# Substitutions in a nanobody against dihydroneopterin aldolase

The target was dihydroneopterin aldolase from Candidatus Paracaedibacteraceae: MVKTLVFPNARRVPKLNKTWTLLINDVVFQTYIGINPEEALARQTVRLNLRCQVSMPVPDDKNYHGQFVCYDQLIKSITSLAQSRHIHLVETLAEEIATLCLADKRMNHVWCRVEKLDVYSNATSVGVEIERERNE

The starting nanobody was: DVQLVESGGGVVQPGGSLRLSCVASGYLFLATLIGWYRQAPGKEREKVAHIFGDSLTDYADSAKGRFTISRDESKNTVYLQMNSLRPEDTAAYYCRAQDFLRLKEYWGQGTLVTVSS

The two are predicted to dock like this:
């Protein structure tokens, strides 16, 4: 749905939110994941892809601190989450990553794909893909 | 800064129930892993239960089927409902919050649970 612009005072123009998609492609990290007992013994390669819909006022290039979604911080937070404990299901990890992204009020929608790369010699990956959105 | 305060510990007979509460002062985002750990005398601290967000739960084998973790966001509180308590559940119970947005970890001071006849 297209955003509705509101101008409550002709002498003032309120700061308007714009939308864009934050892309985080092919982040690879090592983590303990899986339900098999041997999967608790060694880290496996996991690949993450994110598309996050962001809504916020256009950042001021000269006064930009705190006026953007920091993908560096987001990747650090996601990596810390993924490596905090052995998570058994890729579905669980995907849900937690989506929750972490949506903790930022400026993020309205998250598309999240999580893949295990080391499971089969004859498959590039197996995993899950989810979409989640903020409850209003 | 976040402070965690546990309550609800006490002395109960085997088979009894207790409900532990962990109240956080300050902001705990949904992107926080909150859990209960316990330490019996002479033993290492061990995980009991975790909750991430408001519904993503995980339990130690010793807790499955008897303990339930839940979160009340409006009260900034995490609960551990402990049923069918056994003497081996006797321990100090600690609340832990791992905040992945701030990249910080917080511990409470603990609450004592004693299960004895």
């Amino acid at each position: 749905m297209v955003k509705t612009l509101v101008f409550p005072n002709a002498r003032r123009v309120p700061k308007l939110n714009k939308t864009w998609t934050l892309l985080i492609n092919d982040v690879v990290f090592q983590t303990y994941i899986g339900i098999n007992p041997e999967e608790a013994l060694a880290r496996q390669t996991v690949r993450l892809n994110l598309r996050c819909q962001v809504s916020m006022p256009v950042p001021d290039d000269k006064n930009y601190h705190g006026q953007f979604v920091c993908y560096d911080q987001l990747i650090k937070s996601i990596t810390s989450l993924a490596q905090s404990r052995h998570i058994h299901l890729v579905e669980t990890l995907a849900e937690e990553i989506a929750t972490l992204c949506l903790a930022d009020k400026r993020m309205n929608h998250v598309w999240c794909r999580v893949e295990k790369l080391d499971v089969y010699s004859n498959a590039t990956s197996v995993g899950v893909e989810i979409e989640r959105e903020r409850n209003e | 800064d976040v402070q965690l305060v546990e309550s609800g510990g006490g002395v109960v007979q085997p088979g009894g129930s207790l409900r532990l509460s962990c109240v956080a002062s300050g902001y705990l985002f949904l992107a926080t892993l909150i859990g209960w750990y316990r330490q019996a005398p002479g033993k290492e601290r061990e995980k009991v239960a975790h909750i991430f967000g408001d519904s993503l739960t995980d339990y130690a084998d010793s807790a499955k089927g008897r303990f339930t973790i839940s979160r009340d966001e409006s009260k900034n509180t995490v609960y551990l409902q402990m049923n069918s308590l056994r003497p081996e559940d006797t321990a100090a119970y600690y609340c832990r919050a791992q905040d992945f947005l701030r990249l910080k970890e917080y511990w409470g001071q603990g609450t004592l649970v004693t299960v004895s006849s």

The site was mostly helical, running from the target's Gln73 to Ser84 and from Thr92 to Ala103, with Arg85 and Asp104 in loops. Numbering is sequential along each chain rather than by an antibody scheme. Nothing was measured in a lab: both the structures and the effect of each substitution were computed.

## L101F

L101F strengthened the predicted interaction. In CDR3, Leu101 had touched the target's Leu100 and Ala103 and made a backbone hydrogen bond to Gln73. Phenylalanine showed contacts with Ala103 and Asp104 instead, so its broader ring may have better covered the end of that helix. This design became the parent sequence.

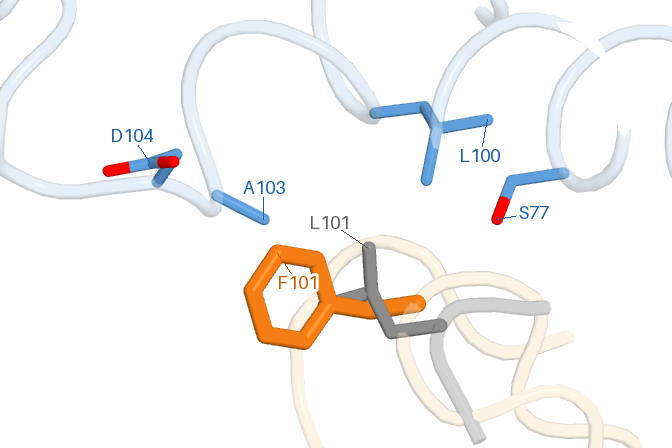
L101F near the target's Leu100, Ala103 and Asp104, with the old side chain gray, the new one orange and target residues blue. Only one of the repeated predictions is pictured each time, with dashes for its possible hydrogen bonds; some don't hold up in repeat predictions, and the text doesn't count them.

## L56S

Predicted binding for L56S was far weaker than for the parent sequence. Leu56, in CDR2, had rested against the target's Glu96. With the smaller, polar serine, the nanobody could not be placed reliably, leaving no contacts to explain the drop. Leucine stayed.

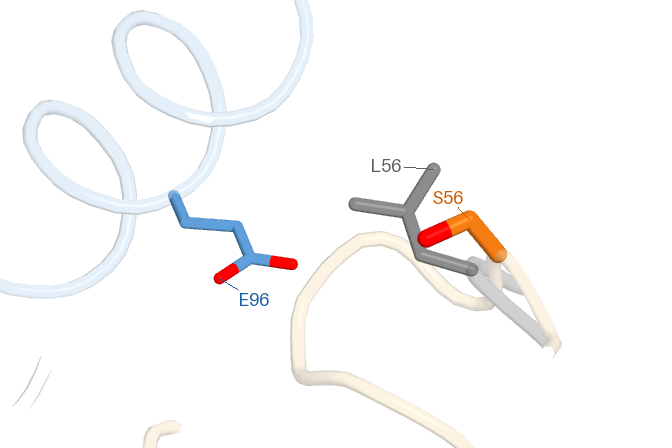
L56S laid onto the parent's pose, beside the target's Glu96.

## A31T + F100I

A31T + F100I worsened modelled binding sharply and was discarded. Ala31, in CDR1, had touched the target's Leu100. Phe100, in CDR3, had spanned Ser80, Leu81, Ser84 and Leu100, with a backbone hydrogen bond to Ser77. No dependable complex emerged. Both new side chains branch close to the backbone and may have fitted poorly, but their effects could not be separated.

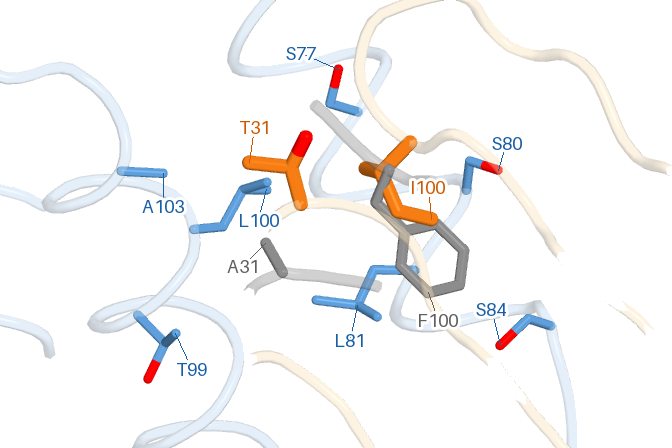
A31T + F100I with target residues including Ser77, Leu81 and Leu100.

## F52L

With F52L, predicted affinity fell steeply. Phe52, in CDR2, had bridged the target's Leu81, Glu96 and Thr99. Leucine kept the last two but lost Leu81, and the pose shifted. The binder's His50 replaced Leu33 against the target's Arg85, and Phe101 left Ala103 and Asp104. New contacts elsewhere did not compensate, suggesting that the ring had helped seat the whole nanobody. Phe52 was retained.

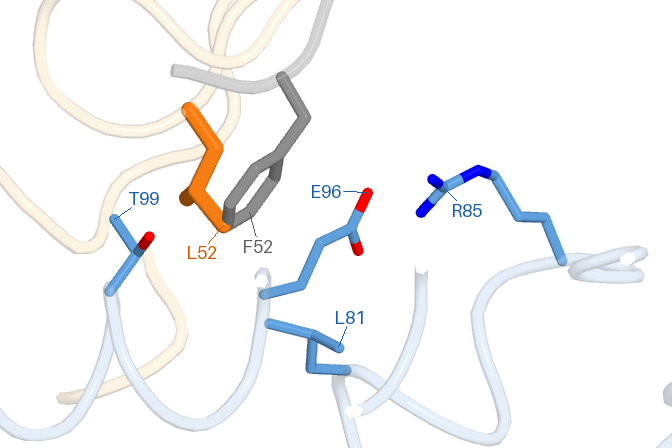
F52L among the target's Leu81, Arg85, Glu96 and Thr99.

## F52Q

F52Q greatly weakened the computed interaction and was dropped. The ring's contacts with the target's Leu81, Glu96 and Thr99 gave way to an uncertain pose. A flexible, polar amide was probably a poor substitute for a flat, nonpolar face beside Leu81.

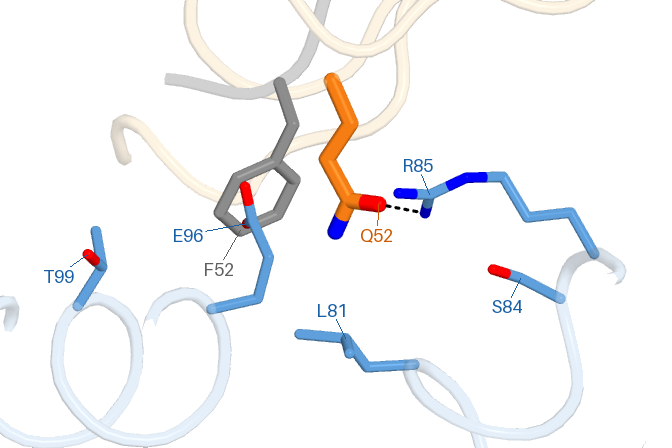
F52Q with the target's Leu81, Glu96, Thr99 and nearby residues.

## L33F

Modelled binding for L33F was lower than for the parent sequence. Leu33, in CDR1, had lain against the target's Arg85. Phenylalanine kept that contact and reached Leu81 and Glu96, while the binder's Leu56 picked up Glu95. However, the binder's Phe100 lost the target's Leu100. The added ring may have crowded the patch Phe52 already occupied, and it was not kept.

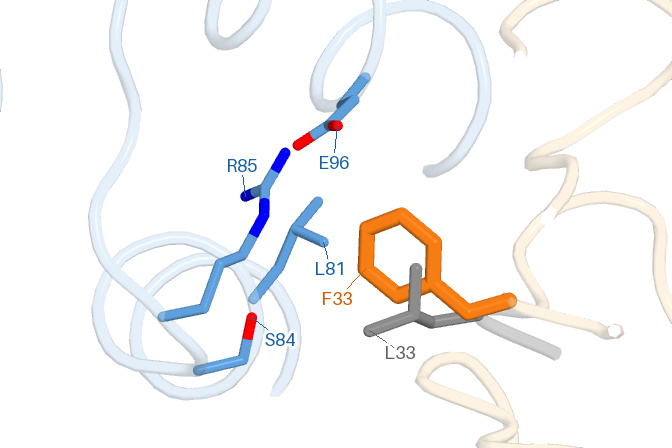
L33F beside the target's Leu81, Ser84, Arg85 and Glu96.

## L103H

L103H made predicted binding much worse and was set aside. Leu103, in CDR3, had sat against the target's Lys76 and Ser77, and the variant had no trustworthy pose. Leucine can nestle against the hydrocarbon stem of a lysine, which a rigid, polar imidazole may do less well.

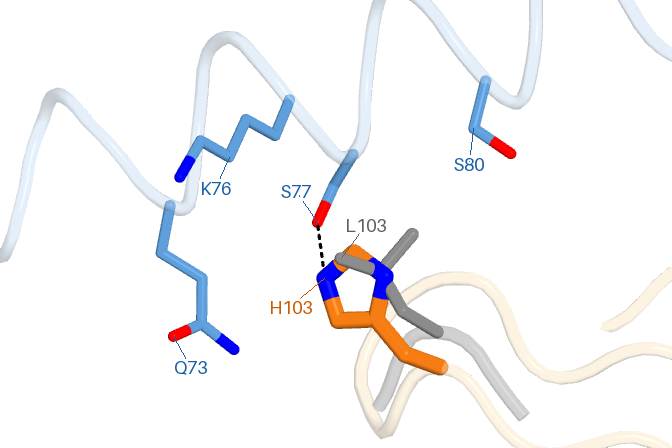
L103H near the target's Gln73, Lys76, Ser77 and Ser80.

## L103I

With L103I, computed affinity fell. Where leucine had settled against the target's Lys76 and Ser77, isoleucine only grazed Lys76 and Ser80. The two are equal in size and similarly hydrophobic, so the position of the branch probably mattered. Leu103 remained.

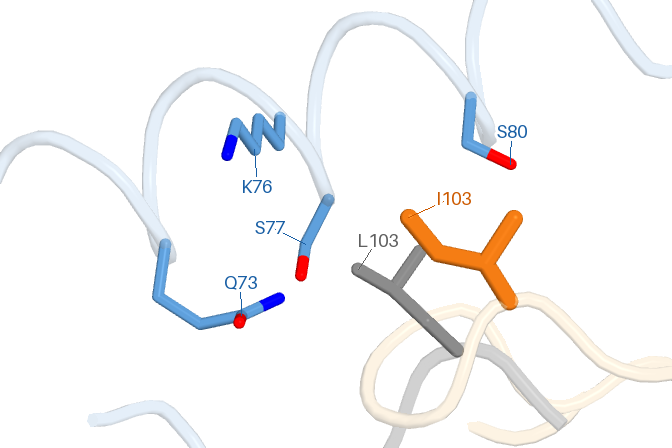
L103I facing the target's Gln73, Lys76, Ser77 and Ser80.

## F52Y

F52Y severely weakened the predicted interaction and was not adopted. Adding just a hydroxyl to the ring that met the target's Leu81, Glu96 and Thr99 left the binding position unresolved. There may have been no room or hydrogen-bond partner for it. Along with leucine and glutamine, this pointed to a close fit around phenylalanine.

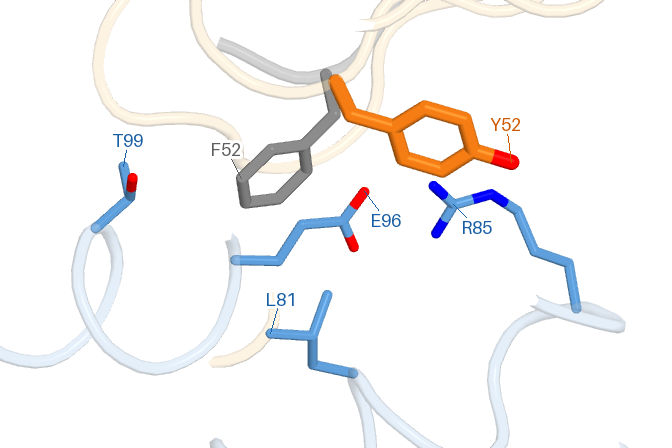
F52Y laid onto the parent's pose, among the target's Leu81, Arg85, Glu96 and Thr99.

## A31Y

Predicted binding for A31Y was far below that of the parent sequence. Alanine's methyl group had touched the target's Leu100, whereas tyrosine gave no credible complex. The binder's backbone probably ran too near the helix to admit a large ring. Ala31 stayed.

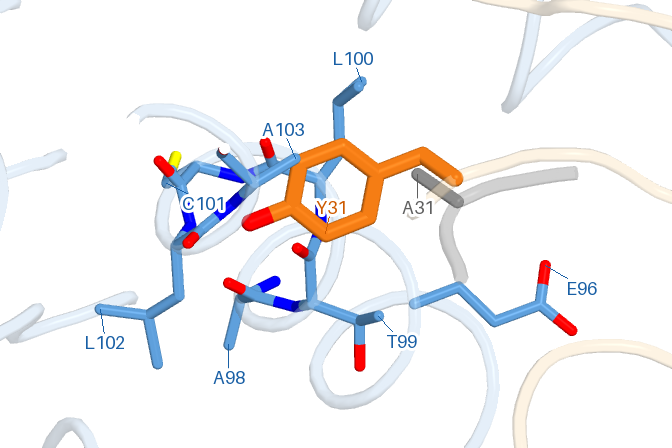
A31Y laid onto the parent's pose, by the target's Thr99, Leu100 and Ala103.

## F29N + D54T

F29N + D54T improved modelled binding. In CDR1, Phe29 had only brushed the target's Ala103, and asparagine made no persistent contact. Position 54, in CDR2, had none before or after. The pair removed a little-used hydrophobic ring and a negative charge, but the contacts did not explain the gain, and neither substitution could be credited alone. Both entered the parent sequence.

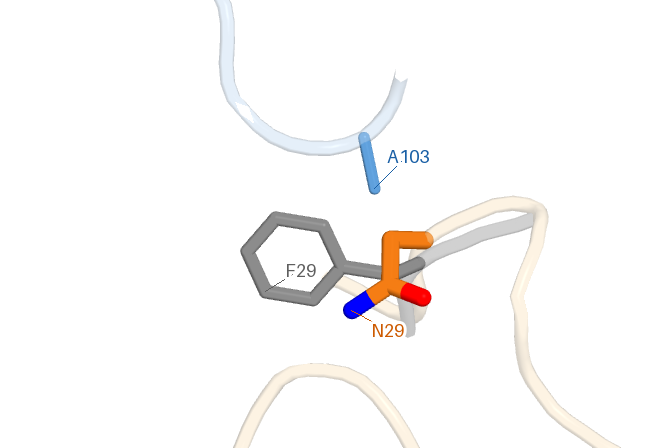
F29N near the target's Ala103.

## L33I + F101D

With L33I + F101D, predicted affinity dropped sharply. In the parent sequence, Leu33 met the target's Arg85, and Phe101 covered Leu100, Ala103 and Asp104. The variant could not be positioned with confidence. Aspartate would put a negative charge beside nonpolar residues and the acidic Asp104, a plausible penalty, though L33I may also have contributed. Neither was kept.

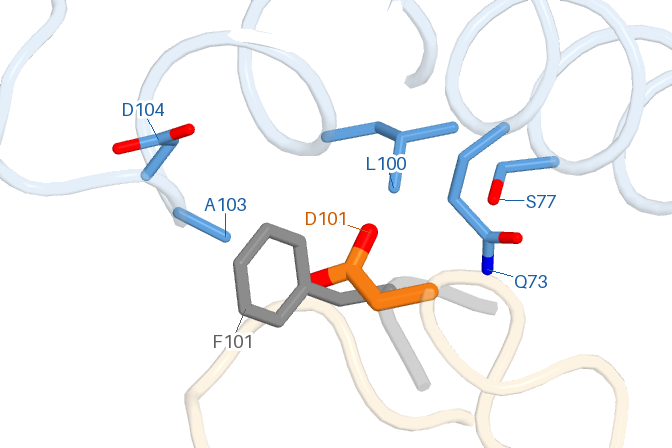
F101D laid onto the parent's pose, near the target's Leu100, Ala103 and Asp104.

## L103Y

L103Y greatly weakened the modelled interaction and was dropped. Tyrosine traded leucine's contacts with the target's Lys76 and Ser77 for glancing ones along Gln73, Lys76, Ser77 and Ser80. The binder's Phe101 also lost the target's Leu100. As with histidine and isoleucine, the shape apparently suited this surface less well than leucine's.

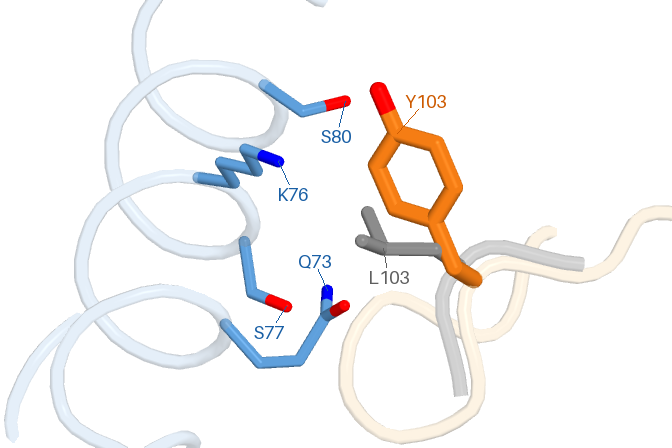
L103Y alongside the target's Gln73, Lys76, Ser77 and Ser80.

## L30H

Computed binding for L30H was weaker than for the parent sequence. Both leucine and histidine at this CDR1 position only skimmed the target's Thr99, so the contacts offered no explanation. Leu30 was retained.

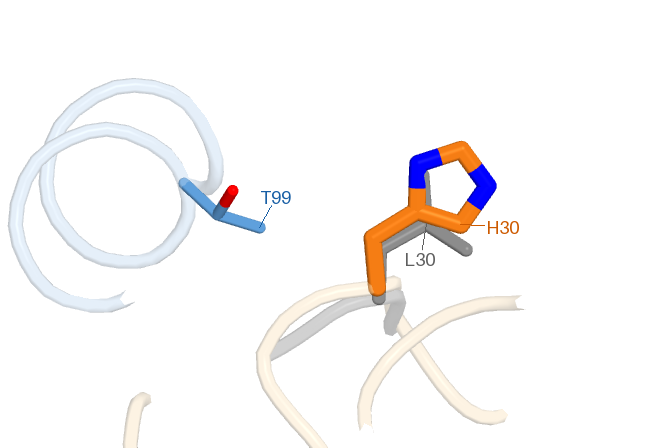
L30H next to the target's Thr99.

## F100T

F100T worsened predicted binding by a wide margin, with no reliable pose, and was discarded. Phe100 had hydrogen-bonded to the target's Ser77 through its backbone and spread across Ser80, Leu81, Ser84 and Leu100. Threonine has the same backbone groups, but its small, polar side chain probably could not cover both target leucines.

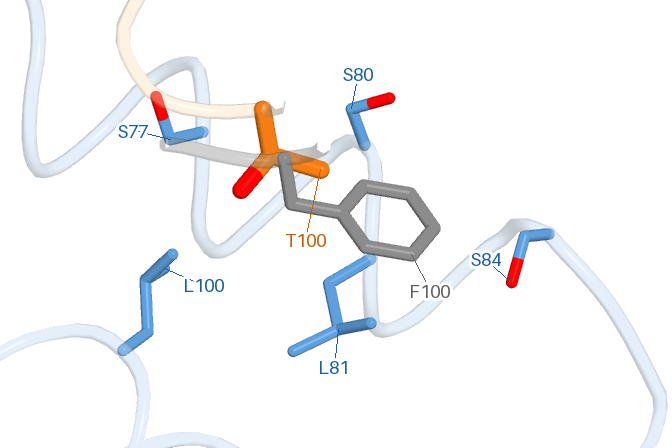
F100T with the target's Ser77, Ser80, Leu81, Ser84 and Leu100.

## L56N + F100V

With L56N + F100V, modelled affinity fell steeply, and the parent sequence stood. The pair replaced the leucine against the target's Glu96 and the ring spanning Leu81 and Leu100, leaving the complex poorly defined. Every design lacking Phe100 had fared badly, which cast suspicion on valine, but asparagine's share was unknown.

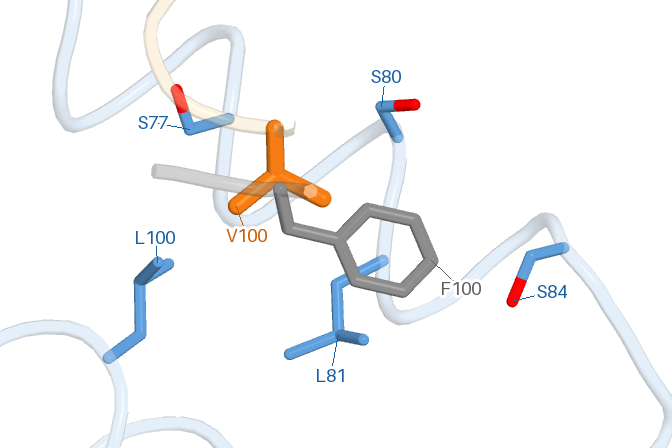
F100V near the target's Ser77, Leu81 and Leu100.

## L56S

L56S, now on the parent sequence containing F29N + D54T, strengthened the predicted interaction and was kept. Leucine had merely leaned on the target's Glu96, whereas serine hydrogen-bonded to it, a natural pairing of hydroxyl and carboxylate. The binder's Phe101 lost its contact with the target's Leu100.

The same substitution had been far worse in the earlier background, so its effect depended on position 29, position 54 or both. Removing the nearby Asp54 might have eased CDR2's approach to an acidic patch, but no design isolated that.

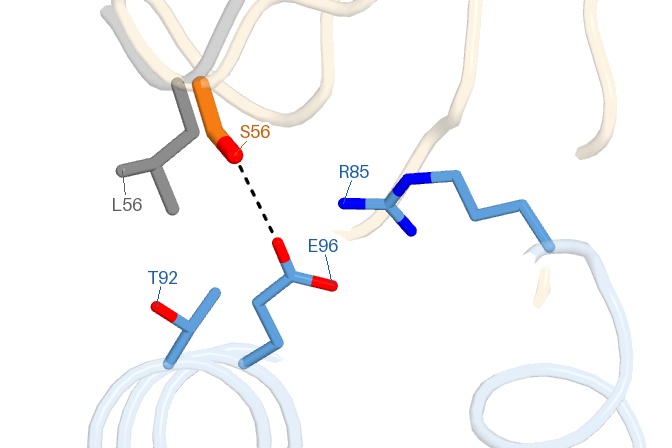
L56S with the target's Arg85, Thr92 and Glu96.

## What the predictions favor

The best design combined F29N + D54T + L56S + L101F: DVQLVESGGGVVQPGGSLRLSCVASGYLNLATLIGWYRQAPGKEREKVAHIFGTSSTDYADSAKGRFTISRDESKNTVYLQMNSLRPEDTAAYYCRAQDFFRLKEYWGQGTLVTVSS

Its predicted binding was far better than the starting nanobody's, and its interface was modelled with confidence. In this complex, the binder's Asn29 touched the target's Ala103, and the backbone of Phe101 hydrogen-bonded to Gln73.

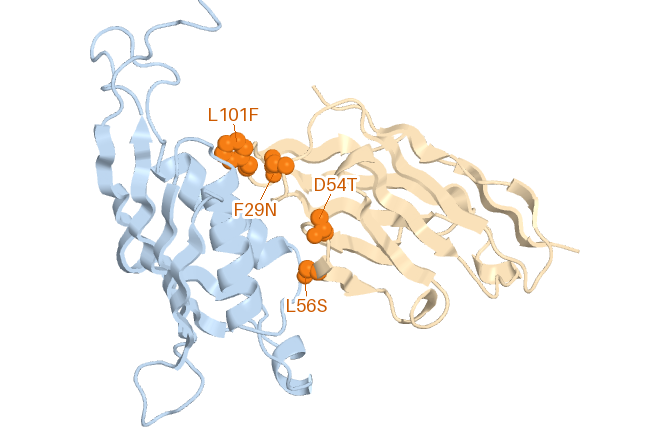
The final complex, with the target pale blue, the binder pale orange and side chains that differ from the start as orange spheres.

The predictions favored three binder phenylalanines on this helical face: Phe52 against the target's Leu81, Glu96 and Thr99; Phe100 across Ser80, Leu81, Ser84 and Leu100, with its backbone bonded to Ser77; and Phe101 over Ala103 and Asp104.

Around those rings, they favored a small Ala31 beside the target's Thr99 and Leu100, Leu33 against Arg85, Leu103 along Gln73, Lys76 and Ser77, and leucine over histidine at binder position 30. Serine at 56 offered a hydrogen bond to the target's Glu96, but was favored only alongside Asn29 and Thr54.

They argued against smaller or more polar side chains at binder positions 52 and 100, rings at 31, 33 or 103, and, less certainly, an acid at 101. Even the conservative F52Y and L103I lowered predicted binding, suggesting that this site needed the right shape as much as the right chemistry.